The site on this VOC domain-containing protein poses a mixed chemical problem. Its β-strands expose aromatic and other nonpolar side chains, with charged groups and polar loops nearby. A binder must shield the nonpolar surface from water without stranding polar groups that need partners.

Target sequence: MTDTAGLPRSAGAPEQLRRTVPLLQVNSISETLAYYVDALGFSVDFCWPSEGPAKWAMVSRAQVSFMFTIDLGTSSSRFIAEKGNGVVLYVMIDDVKALYSELVGRGAIIVQDVHEFGGREQFSVADVNGYVIAFSQEFR

Starting design, an 82-residue minibinder: MEERVLTKKEMQKLFDEFAPYILEKIKENPDASAYDLVEEFLKEKGINVDDDGLDKFLEAAPLFFYAVKANIDMFEELLEEQ

Co-folded model of the target and the binder:
Amino acid sequence: MTDTAGLPRSAGAPEQLRRTVPLLQVNSISETLAYYVDALGFSVDFCWPSEGPAKWAMVSRAQVSFMFTIDLGTSSSRFIAEKGNGVVLYVMIDDVKALYSELVGRGAIIVQDVHEFGGREQFSVADVNGYVIAFSQEFR
Amino acid sequence: MEERVLTKKEMQKLFDEFAPYILEKIKENPDASAYDLVEEFLKEKGINVDDDGLDKFLEAAPLFFYAVKANIDMFEELLEEQ
Repeated sequence: MTDTAGLPRSAGAPEQLRRTVPLLQVNSISETLAYYVDALGFSVDFCWPSEGPAKWAMVSRAQVSFMFTIDLGTSSSRFIAEKGNGVVLYVMIDDVKALYSELVGRGAIIVQDVHEFGGREQFSVADVNGYVIAFSQEFR
Repeated sequence: MEERVLTKKEMQKLFDEFAPYILEKIKENPDASAYDLVEEFLKEKGINVDDDGLDKFLEAAPLFFYAVKANIDMFEELLEEQ
């Protein structure tokens, strides 16, 4: 078996890293899901429990997925008062201006309007928890 | 088993049942493989892992397992709220 570039697969251990799916702690699963669906155009894949207030959920749009868990603030894990501090989530997309226009029309919270960064167009939004998502033009 | 395509509602119900199942299995065998547990769970439900319509479940279930395993105390508390 060869990879996409036609090179022979290595005889050693294959590359095992696949992808990342962030698990974000949020203040309200229902409020977060409403925002991701309505403002960002995601779909809810699963929530748990399915009846009553959800405590965990997964959303996706195309190949991009996020998970959420409720931040109780009383667990042994550290409560995080400012969600996403020190993190920006980059999502690589094809048409930056088209997505920007869509998300503005949906009412997304824009943090940075479309601009060039490193020779690529990008913009960023915040979710209702304060997590910042940057949408940047895919590599050519 | 009969060839069939699970609806979104059926997949969500399956996921609801998966949560307490993996909590029990993690306690019994902390070294359990996420993918082996997903296959075992589906077999117990009479669902062939190769059936059409399982793509979203097969994507989400191992990720949920890892989220639970990394945060076992929190998820045990959340289950008790049910």

All structures and outcomes here are computed, so any effect on binding is a prediction and not a measurement.

The starting design meets the target mainly through its first and third helices. Binder F15, F57, F64 and F75 lie against a patch formed by target F46, W48 and W56. Binder Q12 and D16 hydrogen-bond to target C47 and S50, respectively, while binder K56, E59 and E81 form salt bridges with target D45, R19 and K55. Each variant is built on, and compared with, the best design so far, called the incumbent. All replacements are in the binder.

## Variant 1: F57M and A67G

The variant with F57M and A67G ranks lower than the starting design. Both positions are in the third helix, where F57 rests against target F46 and A67 only grazes target L23 and W56. The variant cannot be placed on the target with confidence, so its contacts are unknown. Losing an aromatic ring or loosening the helix with glycine could each be responsible. Neither replacement is kept.

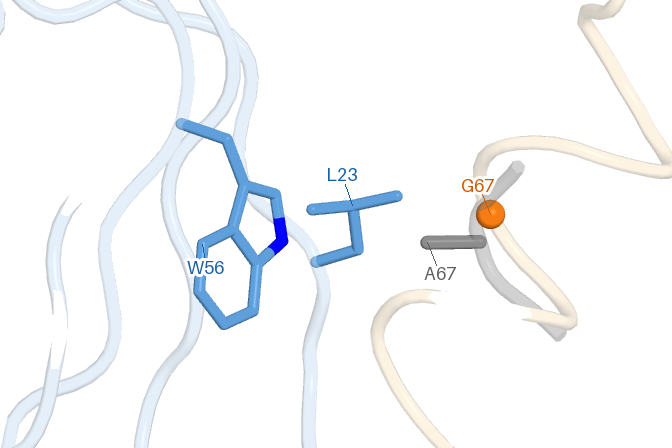
A67G is shown near target L23 and W56, with the old side chain in gray, the new one in orange and target residues in blue. Throughout, dashed lines are the polar contacts of just the one model drawn; only those that persist from model to model count as bonds in the text.

## Variant 2: A67H

A67H alone is superior by the score. Where alanine scarcely reaches the target, histidine lies against target W56 and T69 and hydrogen-bonds to T69. A ring with polar nitrogens plausibly suits a spot bordered by both an indole and a hydroxyl group. The gain comes even though binder D16 loses part of its contact with target S50 and binder L63 leaves target M58. This variant becomes the incumbent.

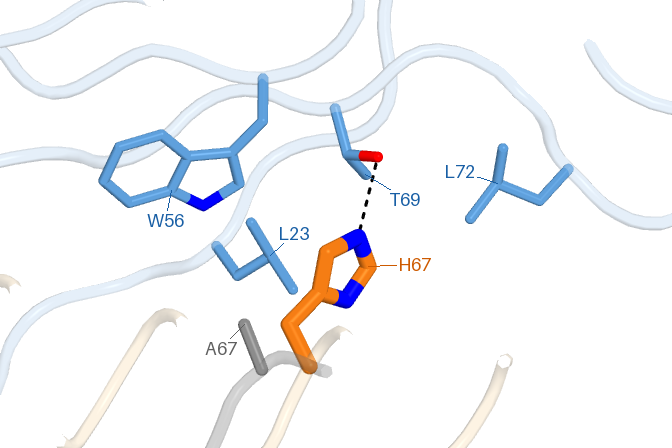
A67H is shown with target L23, W56, T69 and L72.

## Variant 3: A19G

With A19G, the design ranks higher. The alanine in the first helix sits against target W48, which glycine only brushes. Nearby, binder D16 gains a backbone hydrogen bond to W48 and recovers its lost contacts with target S50, although binder F78's predecessor in the sequence position, L78, loses touch with W48. Removing the methyl group may let the helix settle more favorably around the tryptophan, outweighing glycine's usual cost to helix stability. G19 is carried forward.

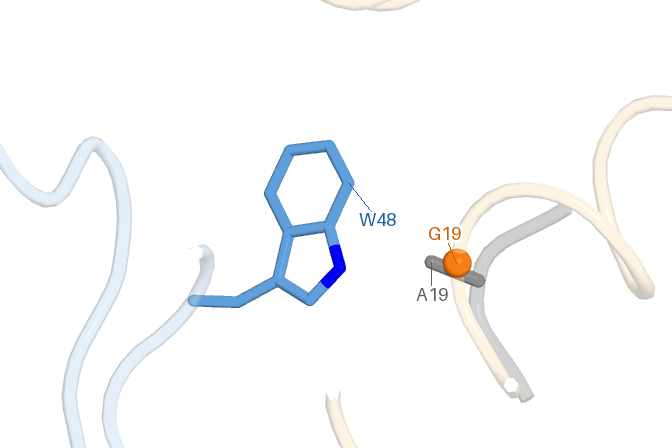
A19G is shown beside target W48.

## Variant 4: L23I and E59D

Together, L23I and E59D rank higher than the incumbent. Position 23, in the first helix, has no persistent target contact with either side chain. In the third helix, the shorter D59 keeps the salt bridge to target R19 but gives up glutamate's contact with target M58 and its hydrogen bond to target S65. Elsewhere, binder P20, L63 and N71 gain contacts with target W48, M58 and L72, respectively. The benefit may come from this wider adjustment and cannot be assigned to either replacement. Both are kept.

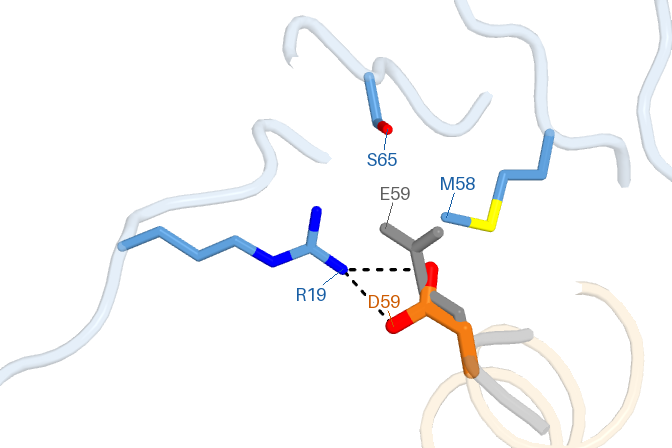
E59D is shown with target R19, M58 and S65.

## Variant 5: D50S and L78F

The pair D50S and L78F is superior by the score. Binder position 50 lies in a loop and stays clear of the target. In the third helix, L78 touches target K55, whereas F78 also reaches target I70. Binder F75 gains contact with K55, and binder N71 loses target L72. The larger ring may better cover the isoleucine and the hydrocarbon part of the lysine, though an indirect effect of D50S remains possible. Both enter the incumbent.

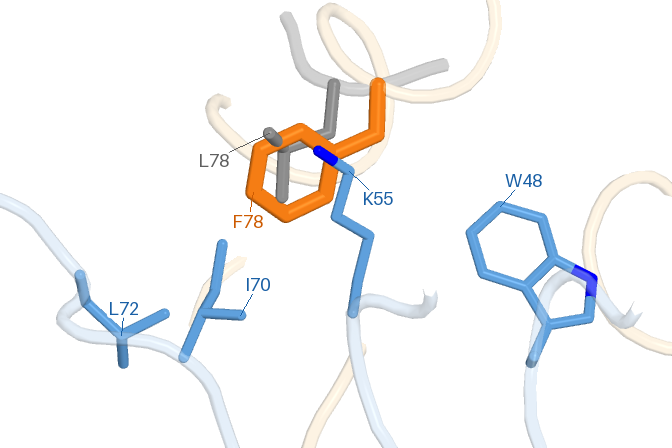
L78F is shown with target W48, K55, I70 and L72.

## Variant 6: Q12R and H67L

Combining Q12R with H67L gives a design that ranks far lower. In the first helix, Q12 lies along target F46, C47 and S50 and hydrogen-bonds to the C47 backbone. Arginine exchanges all of this for a hydrogen bond to the backbone of target V44, which binder K8 no longer reaches. L67 retains target W56 and gains L72, but it leaves T69 and has no polar side-chain group to bond with it. Disrupted hydrogen bonding on either helix could explain the drop. The incumbent stands.

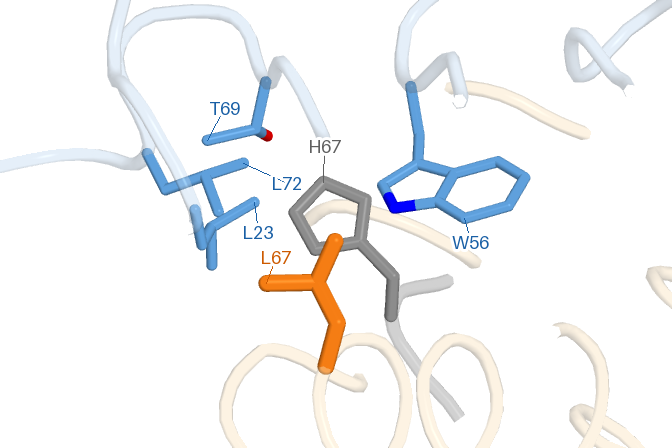
H67L is shown with target L23, W56, T69 and L72.

## Variant 7: F15L and F64Y

F15L with F64Y is markedly inferior by the score, and no reliable binding arrangement emerges. In the incumbent, F15 contacts target F46, W48 and W56 from the first helix, while F64 meets both tryptophans from the third. Leucine offers less flat surface, and tyrosine adds a hydroxyl that may be hard to accommodate among these rings. Their separate effects are unresolved, and both are discarded.

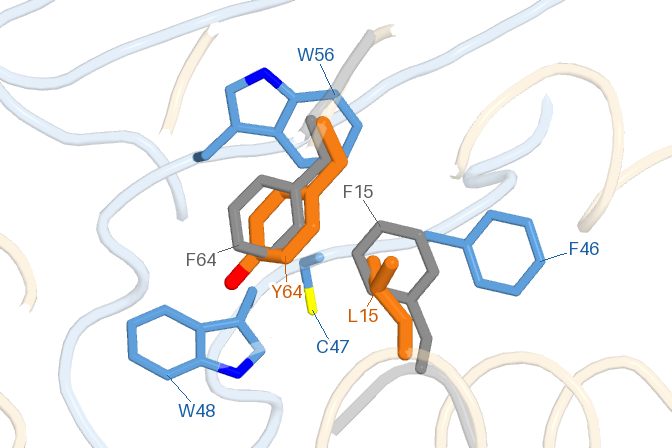
F15L and F64Y are shown with target F46, C47, W48 and W56, with the variant laid onto the earlier design's pose.

## Variant 8: G19A, K56D, D59N and L63F

A variant carrying G19A, K56D, D59N and L63F ranks much lower. A19 restores the contact with target W48 whose removal was favored earlier. In the third helix, D56 still touches target F46 but loses lysine's salt bridge to target D45 and hydrogen bond to target S60. N59 reduces the salt bridge with target R19 to a hydrogen bond. F63 adds target V21 to leucine's contacts with M58 and M67. The loss of charge pairing is a plausible cause, but no single replacement can be blamed. None is kept.

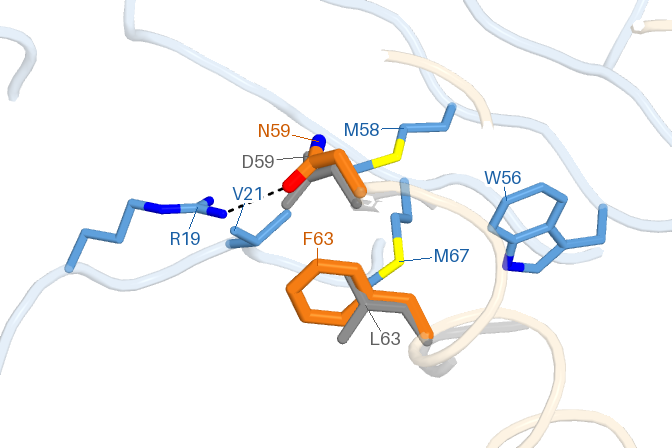
L63F and D59N are shown with target R19, V21, W56, M58 and M67.

## Variant 9: E76V

E76V ranks about level with the incumbent. Neither glutamate nor valine at this third-helix position makes lasting contact with the target, which probably explains why removing a charge matters so little. Binder I23 gains a contact with target W48 without evident benefit. E76 is retained.

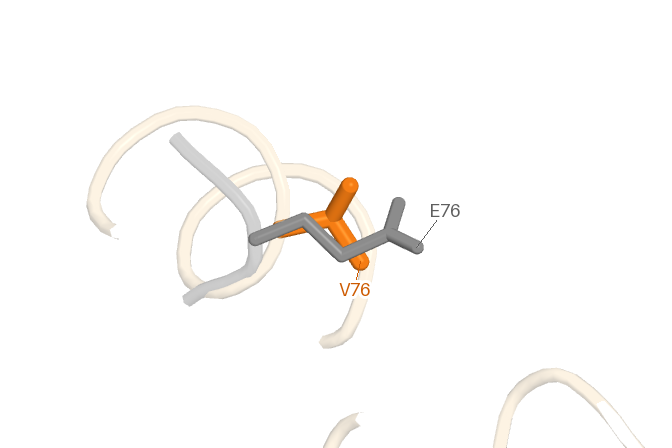
E76V is shown with no target residue close enough to be drawn.

## Variant 10: F15L and D16L

When F15L is paired with D16L, the design is far inferior by the score. L15 still reaches target F46, W48 and W56 and adds a backbone hydrogen bond to W48. L16 keeps its own backbone bond to W48 and touches target P49, but aspartate's hydrogen bonds to the side chain and backbone of target S50 disappear. Leucine is probably a poor partner for this polar loop, and the missing ring at position 15 may add to the cost. The incumbent is unchanged.

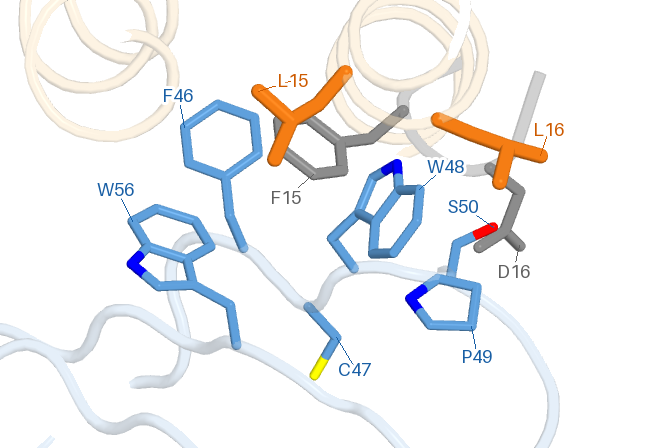
F15L and D16L are shown with target F46, C47, W48, P49, S50 and W56.

## Variant 11: A60G and M74V

A60G and M74V leave the score essentially unchanged. Both shorten side chains in the third helix. G60 loses alanine's contact with target F46 and only skims W56 and M58, while V74 largely gives up methionine's contact with target L72. Meanwhile, binder A70 forms a backbone hydrogen bond to target S76, and binder N71 meets target L72 and hydrogen-bonds to T74. These gains may offset the lost packing. The pair is not adopted.

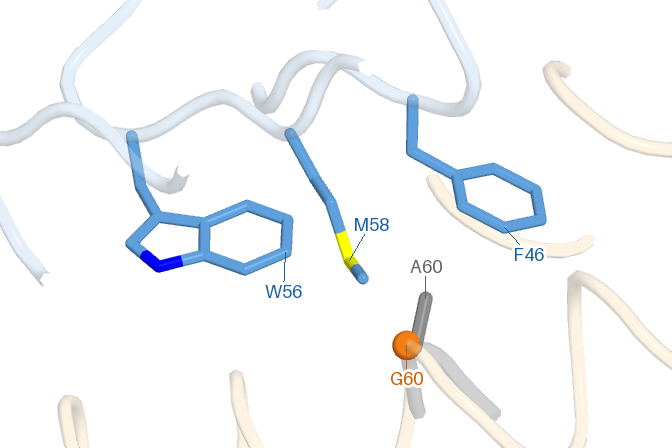
A60G is shown with target F46, W56 and M58.

## Variant 12: L63I

On its own, L63I ranks far lower. Leucine spans target M58 and M67, whereas isoleucine reaches only M67. Binder Q12 also loses target F46, and binder F75 loses target K55. Because the two side chains are isomers, shape is the likely explanation: branching next to the backbone may fit the methionines less well and is less favorable in a helix. L63 stays.

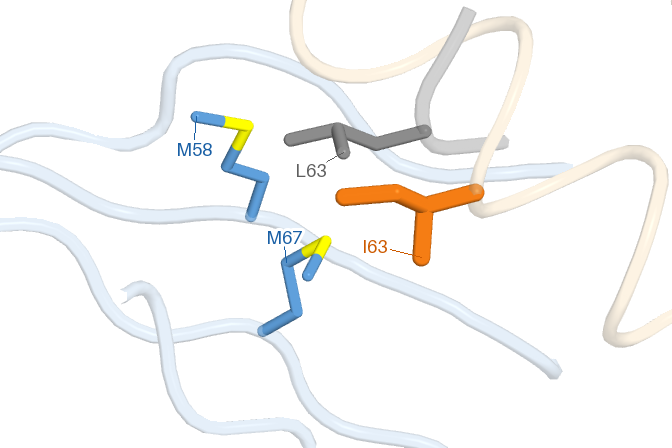
L63I is shown with target M58 and M67.

## Variant 13: M11F and F64G

The combination of M11F and F64G is strongly inferior by the score. In the incumbent, M11 of the first helix lies against target F46, and F64 against target W48 and W56. The variant's position on the target is too uncertain to describe new contacts. Glycine would leave a gap beside the tryptophans, and a rigid ring at position 11 might crowd F46. Neither is carried forward.

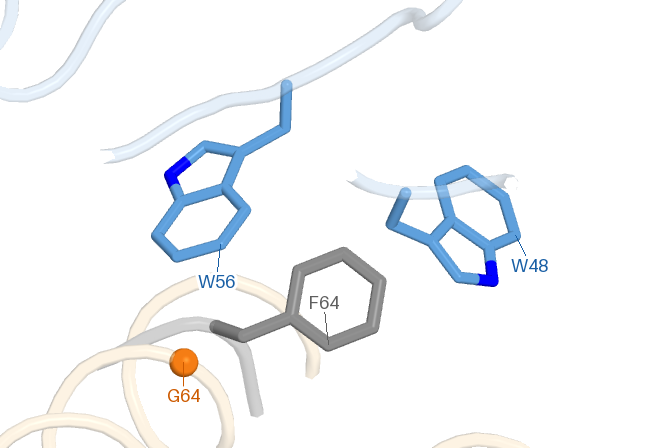
F64G is shown with target W48 and W56.

## Variant 14: Q12H and F64M

Q12H together with F64M ranks far below the incumbent, again without a dependable model of the complex. Histidine may not reproduce glutamine's hydrogen bond to the target C47 backbone, and methionine lacks a flat face for target W48 and W56. Tyrosine, glycine and methionine at position 64 all coincide with large drops. This suggests a preference for phenylalanine, although each has a companion replacement. Q12 and F64 remain.

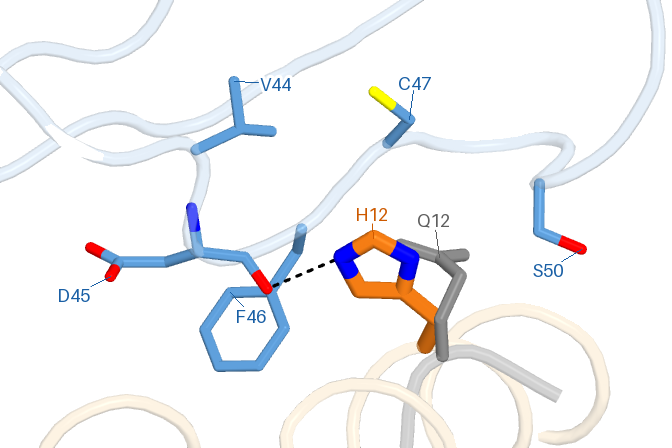
Q12H is shown with target V44, D45, F46, C47 and S50.

## Variant 15: K8S and F15L

With K8S and F15L, the design ranks lower. Serine, in the first helix, does not keep lysine's hydrogen bond to the backbone of target V44. L15 again touches target F46, W48 and W56 and bonds to W48 through its backbone, but binder Q12, P20 and L63 each lose contact with part of the target. Every variant containing F15L falls behind, which hints that touching the same residues is no substitute for aromatic packing, though F15L is never tested alone. Both replacements are dropped.

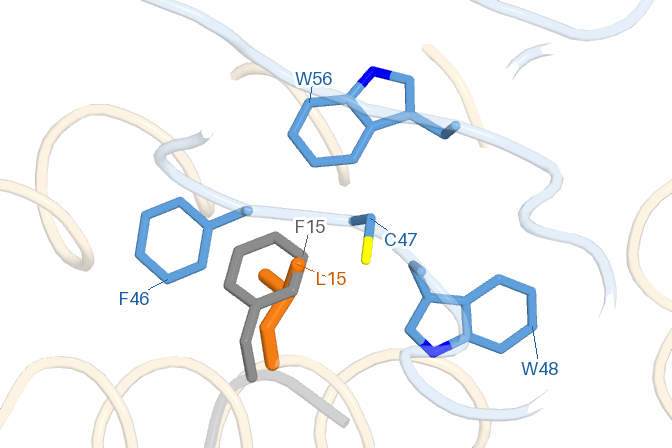
F15L is shown with target F46, C47, W48 and W56.

## Variant 16: D16Q

The single replacement D16Q is inferior by the score. Glutamine keeps the backbone bonds involving target W48 and S50, and adds contact with target P49 and a hydrogen bond to the C47 backbone. However, it loses the bond to the S50 side chain. Binder Q12 shifts its hydrogen bond from target C47 to D45, and binder K8 loses target V44. The longer side chain appears to displace Q12 and disturb the neighboring bonds. D16 is retained.

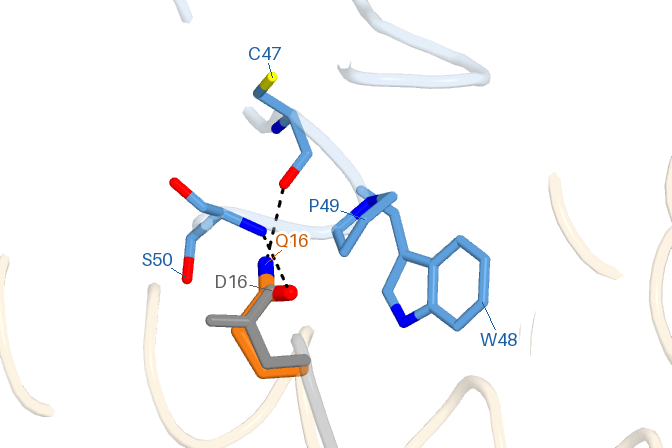
D16Q is shown with target C47, W48, P49 and S50.

## Variant 17: T7S, P20N, K56R and M74V

The variant combining T7S, P20N, K56R and M74V ranks higher. Loop position 7 remains away from the target. N20 only grazes target W48, which proline contacts more fully, but removing proline may relax the first helix, and binder I23 now reaches W48. R56 keeps the salt bridge to target D45, loses lysine's contacts with target F46 and S60, and comes close to the like charge of target R19. V74 withdraws from target L72, while binder N71 meets L72 and binder A70 forms a backbone hydrogen bond to target S76. These mixed changes do not clearly explain the gain. All four replacements are kept.

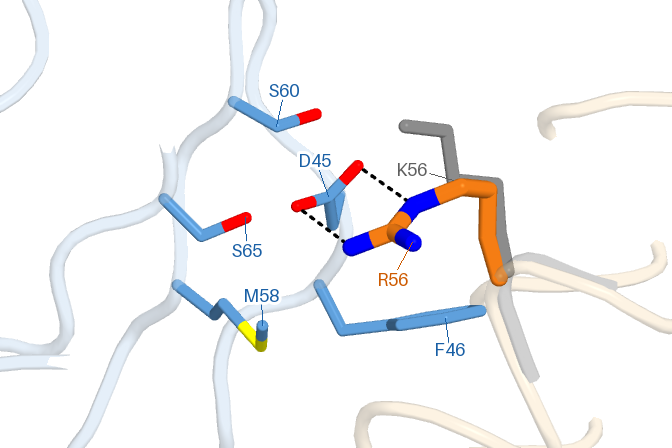
K56R is shown with target D45, F46, M58, S60 and S65.

## What the target favors

Variant 17 is the best design overall. It ranks far higher than the starting design, and its interface is predicted with confidence. It carries T7S, A19G, P20N, L23I, D50S, K56R, E59D, A67H, M74V and L78F.

Final design: MEERVLSKKEMQKLFDEFGNYIIEKIKENPDASAYDLVEEFLKEKGINVSDDGLDRFLDAAPLFFYHVKANIDVFEEFLEEQ

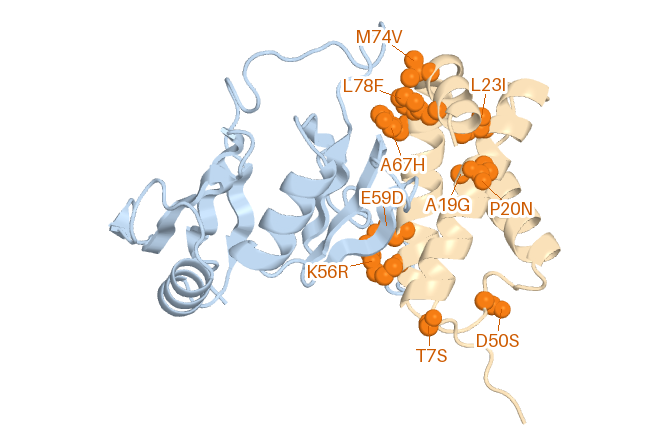
The final complex is shown with the target in pale blue, the binder in pale orange and the side chains that differ from the start as orange spheres.

The predictions favor an aromatic center, with binder F15, F57 and F64 covering target F46, W48 and W56, and binder F75 and F78 extending that cover toward target K55 and I70. Single replacements give the clearest evidence. They favor glycine at binder position 19 beside target W48, histidine at 67 against target W56 and T69, leucine at 63 on target M58 and M67, and the short aspartate at 16 facing target S50.

Combined replacements more tentatively support binder K8 and Q12 as hydrogen-bond partners for the target backbone at V44 and C47. They also suggest a positive side chain at binder position 56 for target D45 and a negative one at 59 for target R19. The predictions disfavor isoleucine at binder position 63 and glutamine at 16, along with combinations that replace the central phenylalanines, remove the salt bridges or put nonpolar side chains where the target offers hydrogen bonds.